The target is a TerD family protein from an unclassified Streptomyces.

Target sequence: MNDLTKGIRKAEIAVKWDPSPSGQPPTDLDLVAATYLTSDPQGEPAYLVHFDRRSPDGTITLNRDSKDGKGFGWDEVLTVEFERLDPRYARVVVGVIIQQRPDRRTFVSVGNPKLRIREGYTDLAADDFGGVLGATAATVGEFLRTDSGTWDFYPGVHGYEDDPTSFTSAMGATARS

Starting binder sequence: QPLSPWAFYFLYRQYVNELLEEEKEEEEKEEGLSPQEKEERSVRRKRRRKEKADELYKRLFDQ

Folding the sequences together gives this model.
Amino acid sequence: MNDLTKGIRKAEIAVKWDPSPSGQPPTDLDLVAATYLTSDPQGEPAYLVHFDRRSPDGTITLNRDSKDGKGFGWDEVLTVEFERLDPRYARVVVGVIIQQRPDRRTFVSVGNPKLRIREGYTDLAADDFGGVLGATAATVGEFLRTDSGTWDFYPGVHGYEDDPTSFTSAMGATARS
Amino acid sequence: QPLSPWAFYFLYRQYVNELLEEEKEEEEKEEGLSPQEKEERSVRRKRRRKEKADELYKRLFDQ
């Protein structure tokens, strides 16, 4: 047994996409993180980090460079400092939600979407959303606190094709159980 | 009672989207303005949006 394993200490989840062609409605994606209590890890999240909300203690932050894909580099970067996350939290689920304006949109209409999840310079996951083209929203990763207090990362992009409000229940549930 | 985190997110995001549409309509009426004038109006619109979004936050939090 290797007791020197430290788990994930800090993660950056980044997404980018190309802007819509001129004259078309802009494509806008939200990167979100739902944080769950140890006492209710698959229920209602304790809080949600999104474009206008940081976590209460600042351990989960979102930097948004573009709302419509016009920037250079990564359009949204969510950072989680697991080492500082209060022990009452045991699960963080990260998702991407496509804004449904003016009409329903799925990843098929998003120009060259890319996901990168890293710890420092170590790649933890990458995806192009090619497996979820019919989805309006997707979970892109799950982090779980172990019994020893370290954090494990579980990759996987899982798409949801219903209205994004139905996504909230799916985000609470875990595919692993 | 306070709104769940998800209910808050969707209501807040819908309001922000409406504000962005209003700003787009205002921007379309600014053809002919100098780049500097457009930038000044863009900064004011962003500030106004922040203020309106903060007002909505207070209303939703106080329920």
């Amino acid at each position: 047994m290797n007791d020197l394993t430290k788990g994930i200490r800090k993660a950056e989840i980044a997404v980018k996409w190309d802007p819509s062609p001129s004259g078309q409605p802009p494509t806008d994606l939200d990167l979100v993180a739902a944080t769950y209590l140890t006492s209710d890890p698959q229920g209602e999240p304790a809080y949600l980090v999104h474009f206008d909300r940081r976590s209460p203690d600042g351990t989960i932050t979102l930097n948004r460079d573009s709302k419509d894909g016009k920037g250079f580099g990564w359009d949204e970067v969510l950072t989680v400092e697991f080492e500082r996350l209060d022990p009452r939290y045991a699960r963080v689920v990260v998702g991407v939600i496509i804004q449904q304006r003016p009409d329903r949109r799925t990843f098929v209409s998003v120009g060259n979407p890319k996901l990168r999840i890293r710890e420092g310079y170590t790649d933890l996951a990458a995806d192009d959303f090619g497996g979820v083209l019919g989805a309006t929203a997707a979970t892109v990763g799950e982090f779980l606190r172990t019994d020893s207090g370290t954090w494990d990362f579980y990759p996987g992009v899982h798409g949801y094709e219903d209205d994004p409000t139905s996504f909230t229940s799916a985000m609470g549930a875990t595919a692993r159980s | 009672q306070p709104l769940s985190p998800w209910a808050f997110y969707f209501l807040y995001r819908q309001y922000v989207n409406e504000l962005l549409e209003e700003e787009k309509e205002e921007e379309e009426k600014e053809e002919g303005l100098s780049p500097q004038e457009k930038e000044e109006r863009s900064v004011r619109r962003k500030r106004r949006r922040k203020e309106k979004a903060d007002e909505l936050y207070k209303r939703l939090f106080d329920q």

All structures and binding outcomes here are computed predictions, not measurements.

## Variant 1: F8Y, F10V, E21D

Our calculations indicate that F8Y, F10V and E21D together favor complex formation, and this variant replaces the starting binder as the baseline. All three sit in the binder's first helix. Y8 adds a hydroxyl near the target's polar H50, D52 and R53, though it only grazes them. The smaller V10 keeps target T165 but gives up P164 and T168, while D21 preserves the salt bridge to target R101. Binder W6 gains a hydrogen bond to the target's T165 backbone, so the helix may sit better, but no single change can be credited.

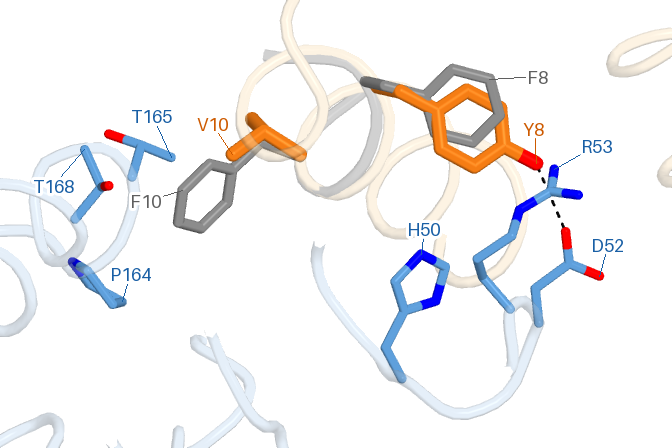
F10V and F8Y, with old side chains gray, new ones orange, and target H50, D52, R53, P164, T165 and T168 blue. Only one of the repeated predictions is pictured each time, with dashes for its possible hydrogen bonds; only those that persist from model to model count as bonds in the text.

## Variant 2: W6F, L20Q

W6F with L20Q likely leaves complex formation about unchanged, so the baseline stays. F6 fills much the same hydrophobic site as W6, against target L48, I97 and F167, trading M171 and the T165 backbone hydrogen bond for contact with P164. Q20 loses a marginal contact with target R101. A smaller aromatic ring seems tolerable at position 6.

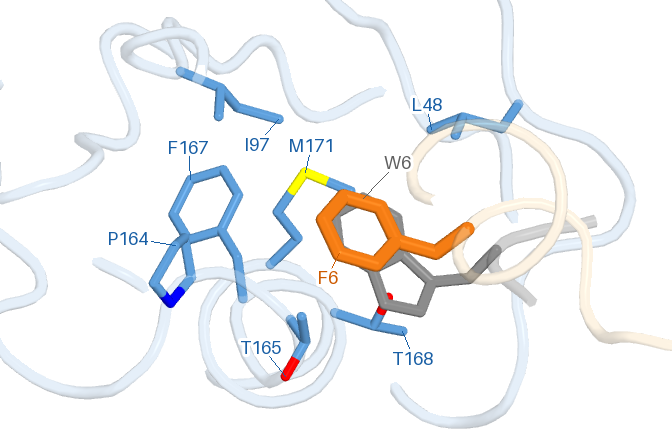
W6F among target L48, I97, P164, T165, F167 and M171.

## Variant 3: R13M

Once R13M is introduced, the binder is predicted to become much weaker, and the change is dropped. R13, midway along the first helix, forms salt bridges with target D28 and D30, hydrogen-bonds to Q99 and lies against F51. The variant cannot be placed reliably on the target, probably because neutral methionine has nothing to offer the aspartates.

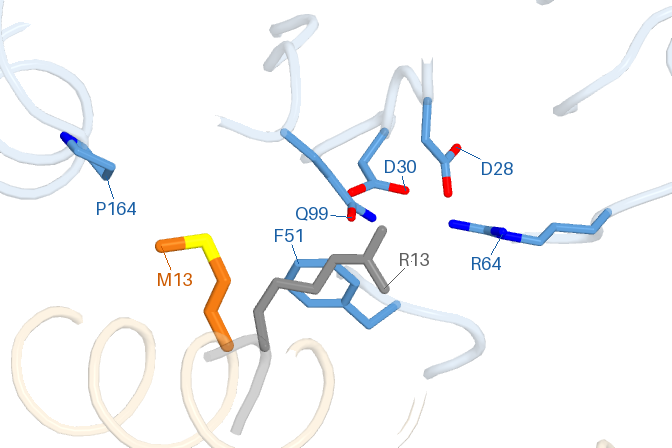
R13M near target D28, D30, F51, R64 and Q99.

## Variant 4: Y8A, R13Y, Q14I

Predicted binding after Y8A, R13Y and Q14I is far worse than that of the baseline. No dependable complex emerges. Binder Y8 and Q14 only brush the target in the baseline, so the likeliest cause is the loss of R13's salt bridges, which tyrosine cannot replace.

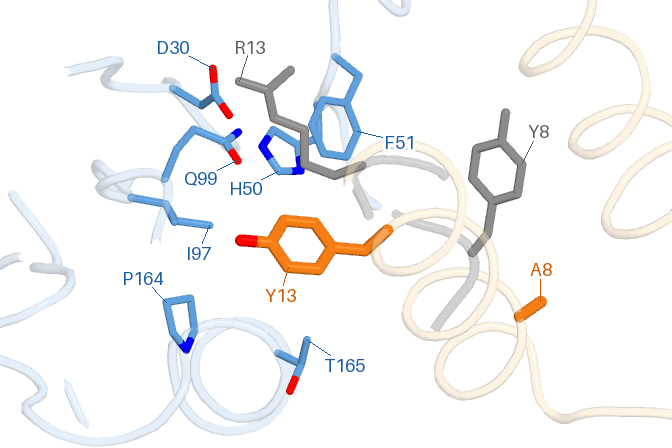
R13Y and Y8A with target D30, H50, F51 and Q99.

## Variant 5: V16I

Our calculations indicate that V16I favors complex formation, and it joins the baseline. V16 rests against target F51, and isoleucine keeps that branched, nonpolar character with one more carbon. Yet I16 only skims F51 in this model, so the contacts do not explain the gain.

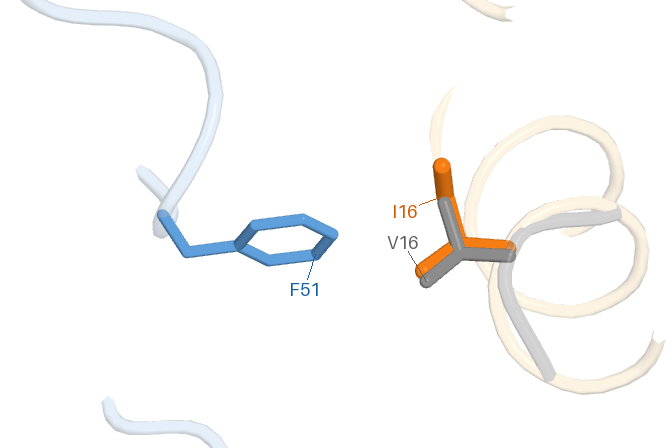
V16I beside target F51.

## Variant 6: R13M

R13M, now on the I16 baseline, likely disfavors complex formation strongly. The binder again has no reliable placement without the arginine that pairs with target D28 and D30. The improvement one helical turn away does not appear to compensate.

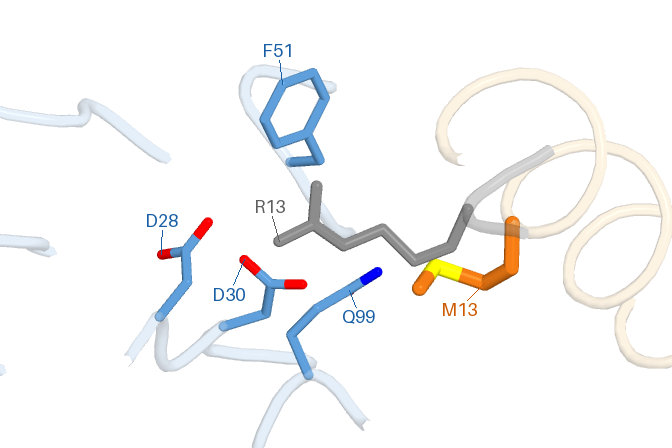
R13M with target D28, D30, F51 and Q99.

## Variant 7: P5Y, R13Y, Y57Q

With P5Y, R13Y and Y57Q, the binder is expected to become far weaker. In the baseline, binder P5 meets target Y47, and Y57, on the binder's second helix, leans on target R53. The variant's contacts are too uncertain to read. Losing R13 could account for the result alone, leaving the other two changes unjudged.

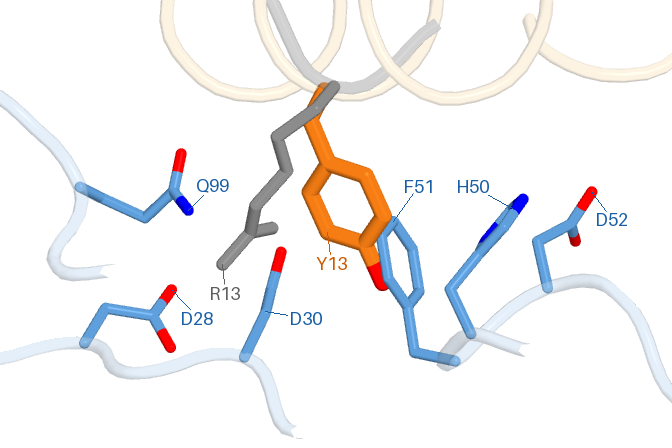
R13Y, laid onto the earlier design's pose, near target D28, D30, F51 and Q99.

## Variant 8: Y9F, R13M

Modeled binding after Y9F and R13M is far worse than the baseline's, with no trustworthy bound arrangement. Binder Y9 nestles among target V32, L48, H50 and I97 and hydrogen-bonds to D30. Phenylalanine lacks that hydroxyl, so target D30 would lose polar support from both positions. Since R13M alone is already so costly, the hydroxyl's own worth remains unknown.

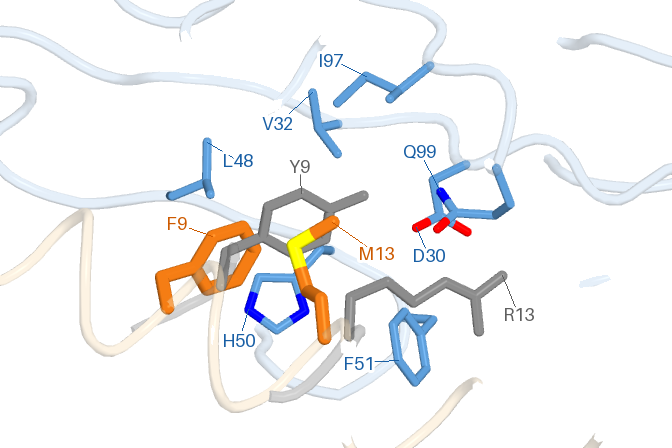
Y9F and R13M, laid onto the earlier design's pose, with target D30, V32, L48, F51 and I97.

## Variant 9: V10G, R13K, I16R

Our calculations indicate that V10G, R13K and I16R strongly disfavor complex formation. The model finds no convincing placement. Lysine keeps the charge, but may not span target D28 and D30 as arginine's broad guanidinium group does. Glycine also removes the side chain touching target T165 and may loosen the helix, while R16 brings charge near target F51. Any of these could contribute.

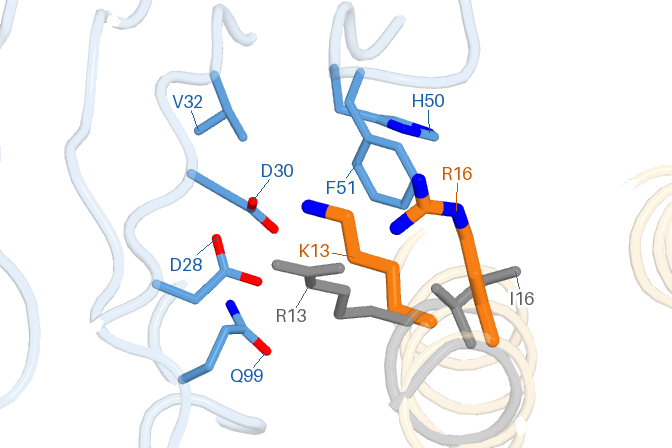
R13K and I16R, laid onto the earlier design's pose, near target D28, D30, F51 and Q99.

## Variant 10: P5K, Y8L, V10F

The combination of P5K, Y8L and V10F likely disfavors complex formation, and is not kept. K5 leaves target Y47 for a salt bridge with E44 and a hydrogen bond to the P45 backbone, and F10 reaches target I97, P164 and F167. However, L8 loses the hydrogen bond that Y8 makes to target R53 in this baseline, and binder W6 shifts away from target T165. These losses may outweigh the new contacts.

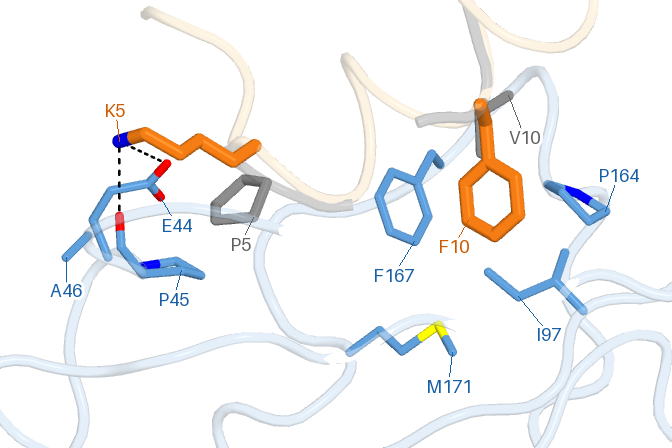
P5K and V10F, with the old binder laid onto the new pose, near target E44, P45, I97, P164 and F167.

## Variant 11: S4F, R13N, Y57L

Once S4F, R13N and Y57L are introduced, the binder is predicted to be weaker. It also docks differently. F4, in the loop before the first helix, settles on target I97, P164 and T165, whereas S4 lies near E44. N13 abandons the aspartates for target Y47 and the L48 backbone, and L57 leaves target R53. The new arrangement apparently cannot make up for the lost salt bridges.

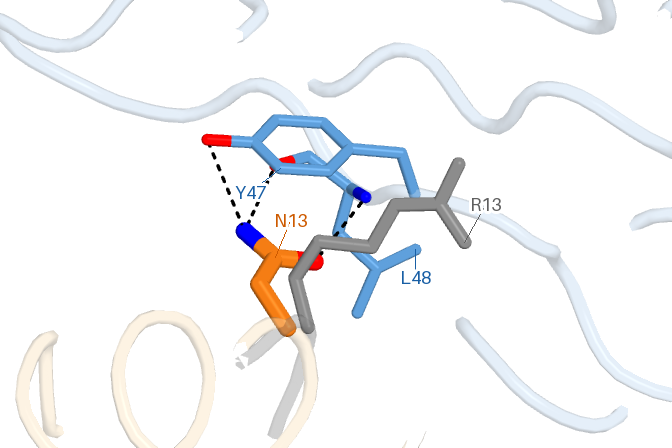
R13N, with the old binder laid onto the new pose, beside target Y47 and L48.

## Variant 12: Y12V, E22K

Predicted binding after Y12V and E22K is far better than that of the baseline, and both are carried forward. V12 stays against target F51 and D52 but loses tyrosine's hydrogen bond to D52. Binder Y8 takes over that bond and settles against target H50, while binder Y9 gains target F51 and R13 loses its hydrogen bond to target Q99. Trimming position 12 may give the nearby tyrosines room. K22 makes no lasting target contact, but its reversed charge could matter near this acidic site, so the credit cannot be divided.

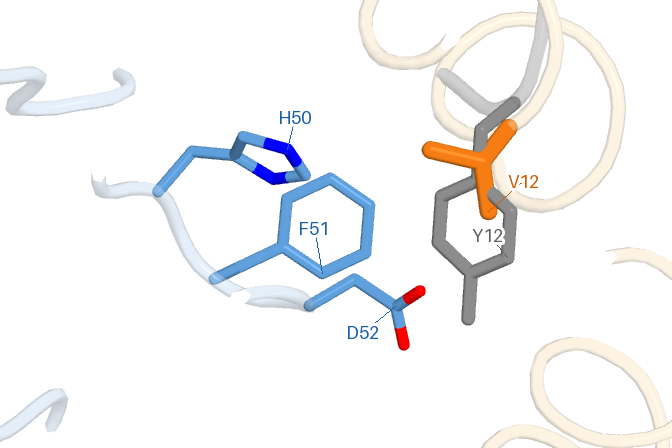
Y12V beside target H50, F51 and D52.

## Variant 13: Y8L

Our calculations indicate that Y8L alone strongly disfavors complex formation. Y8 lies along target H50, D52 and R53 and hydrogen-bonds to D52, whereas L8 holds on to none of them. Binder R13 regains its bond to target Q99 without rescuing the variant. This polar target loop seems to suit tyrosine's reach and hydroxyl, which may also help explain variant 10.

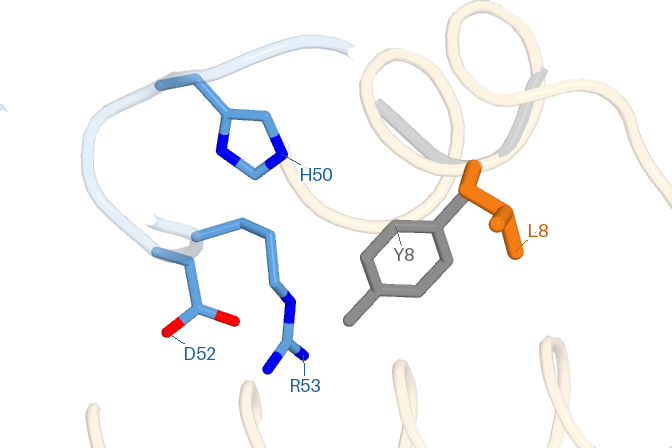
Y8L beside target H50, D52 and R53.

## Variant 14: W6R, Y9F

W6R with Y9F likely disfavors complex formation by a wide margin. No credible bound geometry results. Arginine would put a charge where W6 covers target L48, I97, F167 and M171, and F9 cannot hydrogen-bond to target D30. Both are plausible costs, and this variant does not separate them.

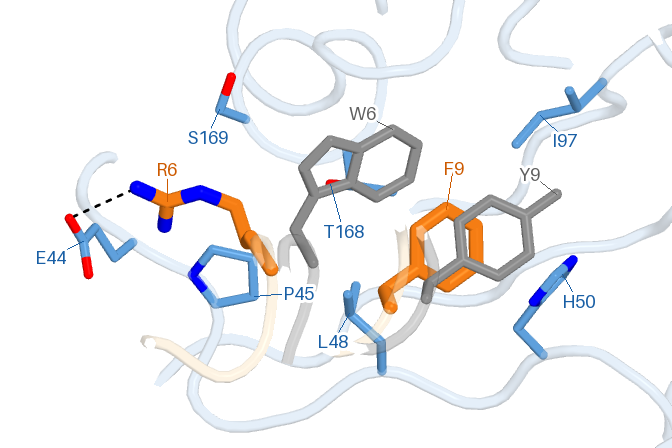
Y9F and W6R with target E44, P45, L48, H50, I97 and T168.

## Variant 15: P5L, V10N

With P5L and V10N, the binder is expected to become much weaker. Its position on the target is unresolved, so no new contacts explain why. Proline may help start the binder's helix while touching target Y47, and asparagine is a poor helix former that would replace valine's nonpolar contact with target T165.

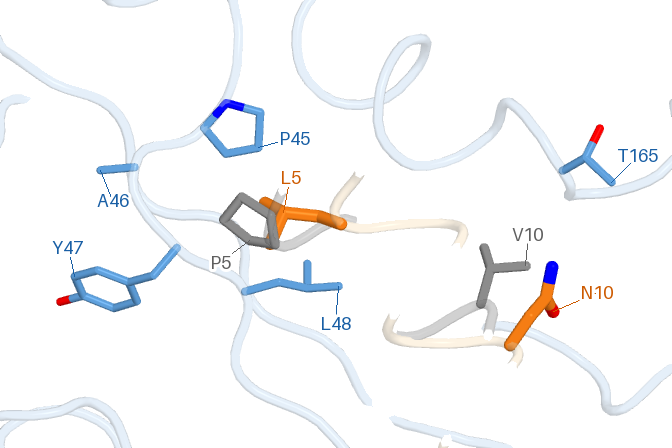
P5L and V10N with target P45, A46, Y47, L48 and T165.

## Variant 16: W6T

Computed binding after W6T is far worse than the baseline's. T6 forms hydrogen bonds with target E44 and S169 but no longer reaches L48, I97, F167 or M171, and the bond to the T165 backbone disappears. Given the tolerance for phenylalanine in variant 2, filling this hydrophobic site appears to matter more than adding polar contacts at its edge.

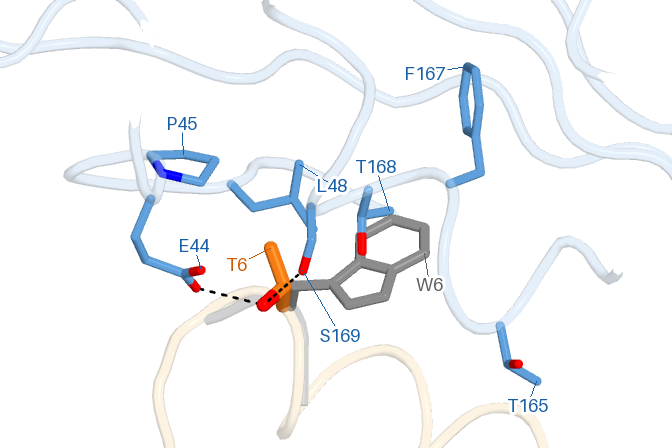
W6T among target E44, P45, L48, T165, F167 and S169.

## Variant 17: V12F, I16V, N17V

Our calculations indicate that V12F, I16V and N17V strongly disfavor complex formation, so the baseline stands. The modeled complex is too doubtful to interpret. F12 restores bulk beside target F51 and D52, V16 undoes an earlier gain, and V17 cannot make N17's hydrogen bond to target Q99. Each may share in the loss.

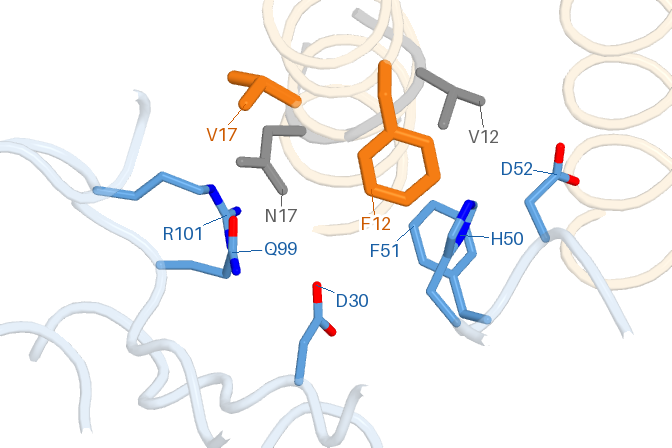
N17V and V12F, laid onto the earlier design's pose, near target F51, D52, Q99 and R101.

## The final design

Variant 12 is the best overall, carrying F8Y, F10V, Y12V, V16I, E21D and E22K. It is predicted to bind far better than the starting design, and its interface is modeled with confidence.

Final binder sequence: QPLSPWAYYVLVRQYINELLDKEKEEEEKEEGLSPQEKEERSVRRKRRRKEKADELYKRLFDQ

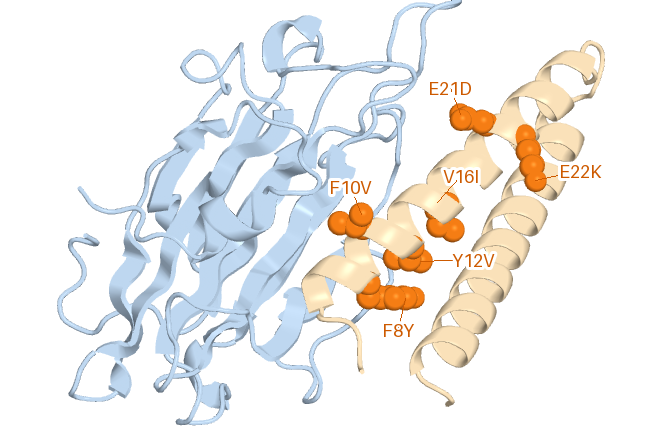
The final complex, with the target pale blue, the binder pale orange and side chains that differ from the start as orange spheres.

## What this target wants

The predictions favor an interface carried by the binder's first helix, with the clearest evidence at three positions. Position 13 wants arginine to pair with target D28 and D30; every variant replacing it fares worse, although only methionine is tested alone. Position 6 wants a large aromatic against target L48, I97 and F167. Position 8 wants tyrosine along the target loop from H50 to R53.

Isoleucine is also favored over valine at 16, near target F51. Evidence from combined changes supports keeping binder Y9 for target D30, N17 for target Q99, an acid at 21 for target R101, proline at 5, and compact valines at 10 and 12.

The predictions argue against removing the charge at 13, putting small polar or charged residues at 6, using leucine at 8 and, less certainly, restoring bulk at 12. New polar contacts with target E44 do not appear to repay any loosening of the central aromatic contacts.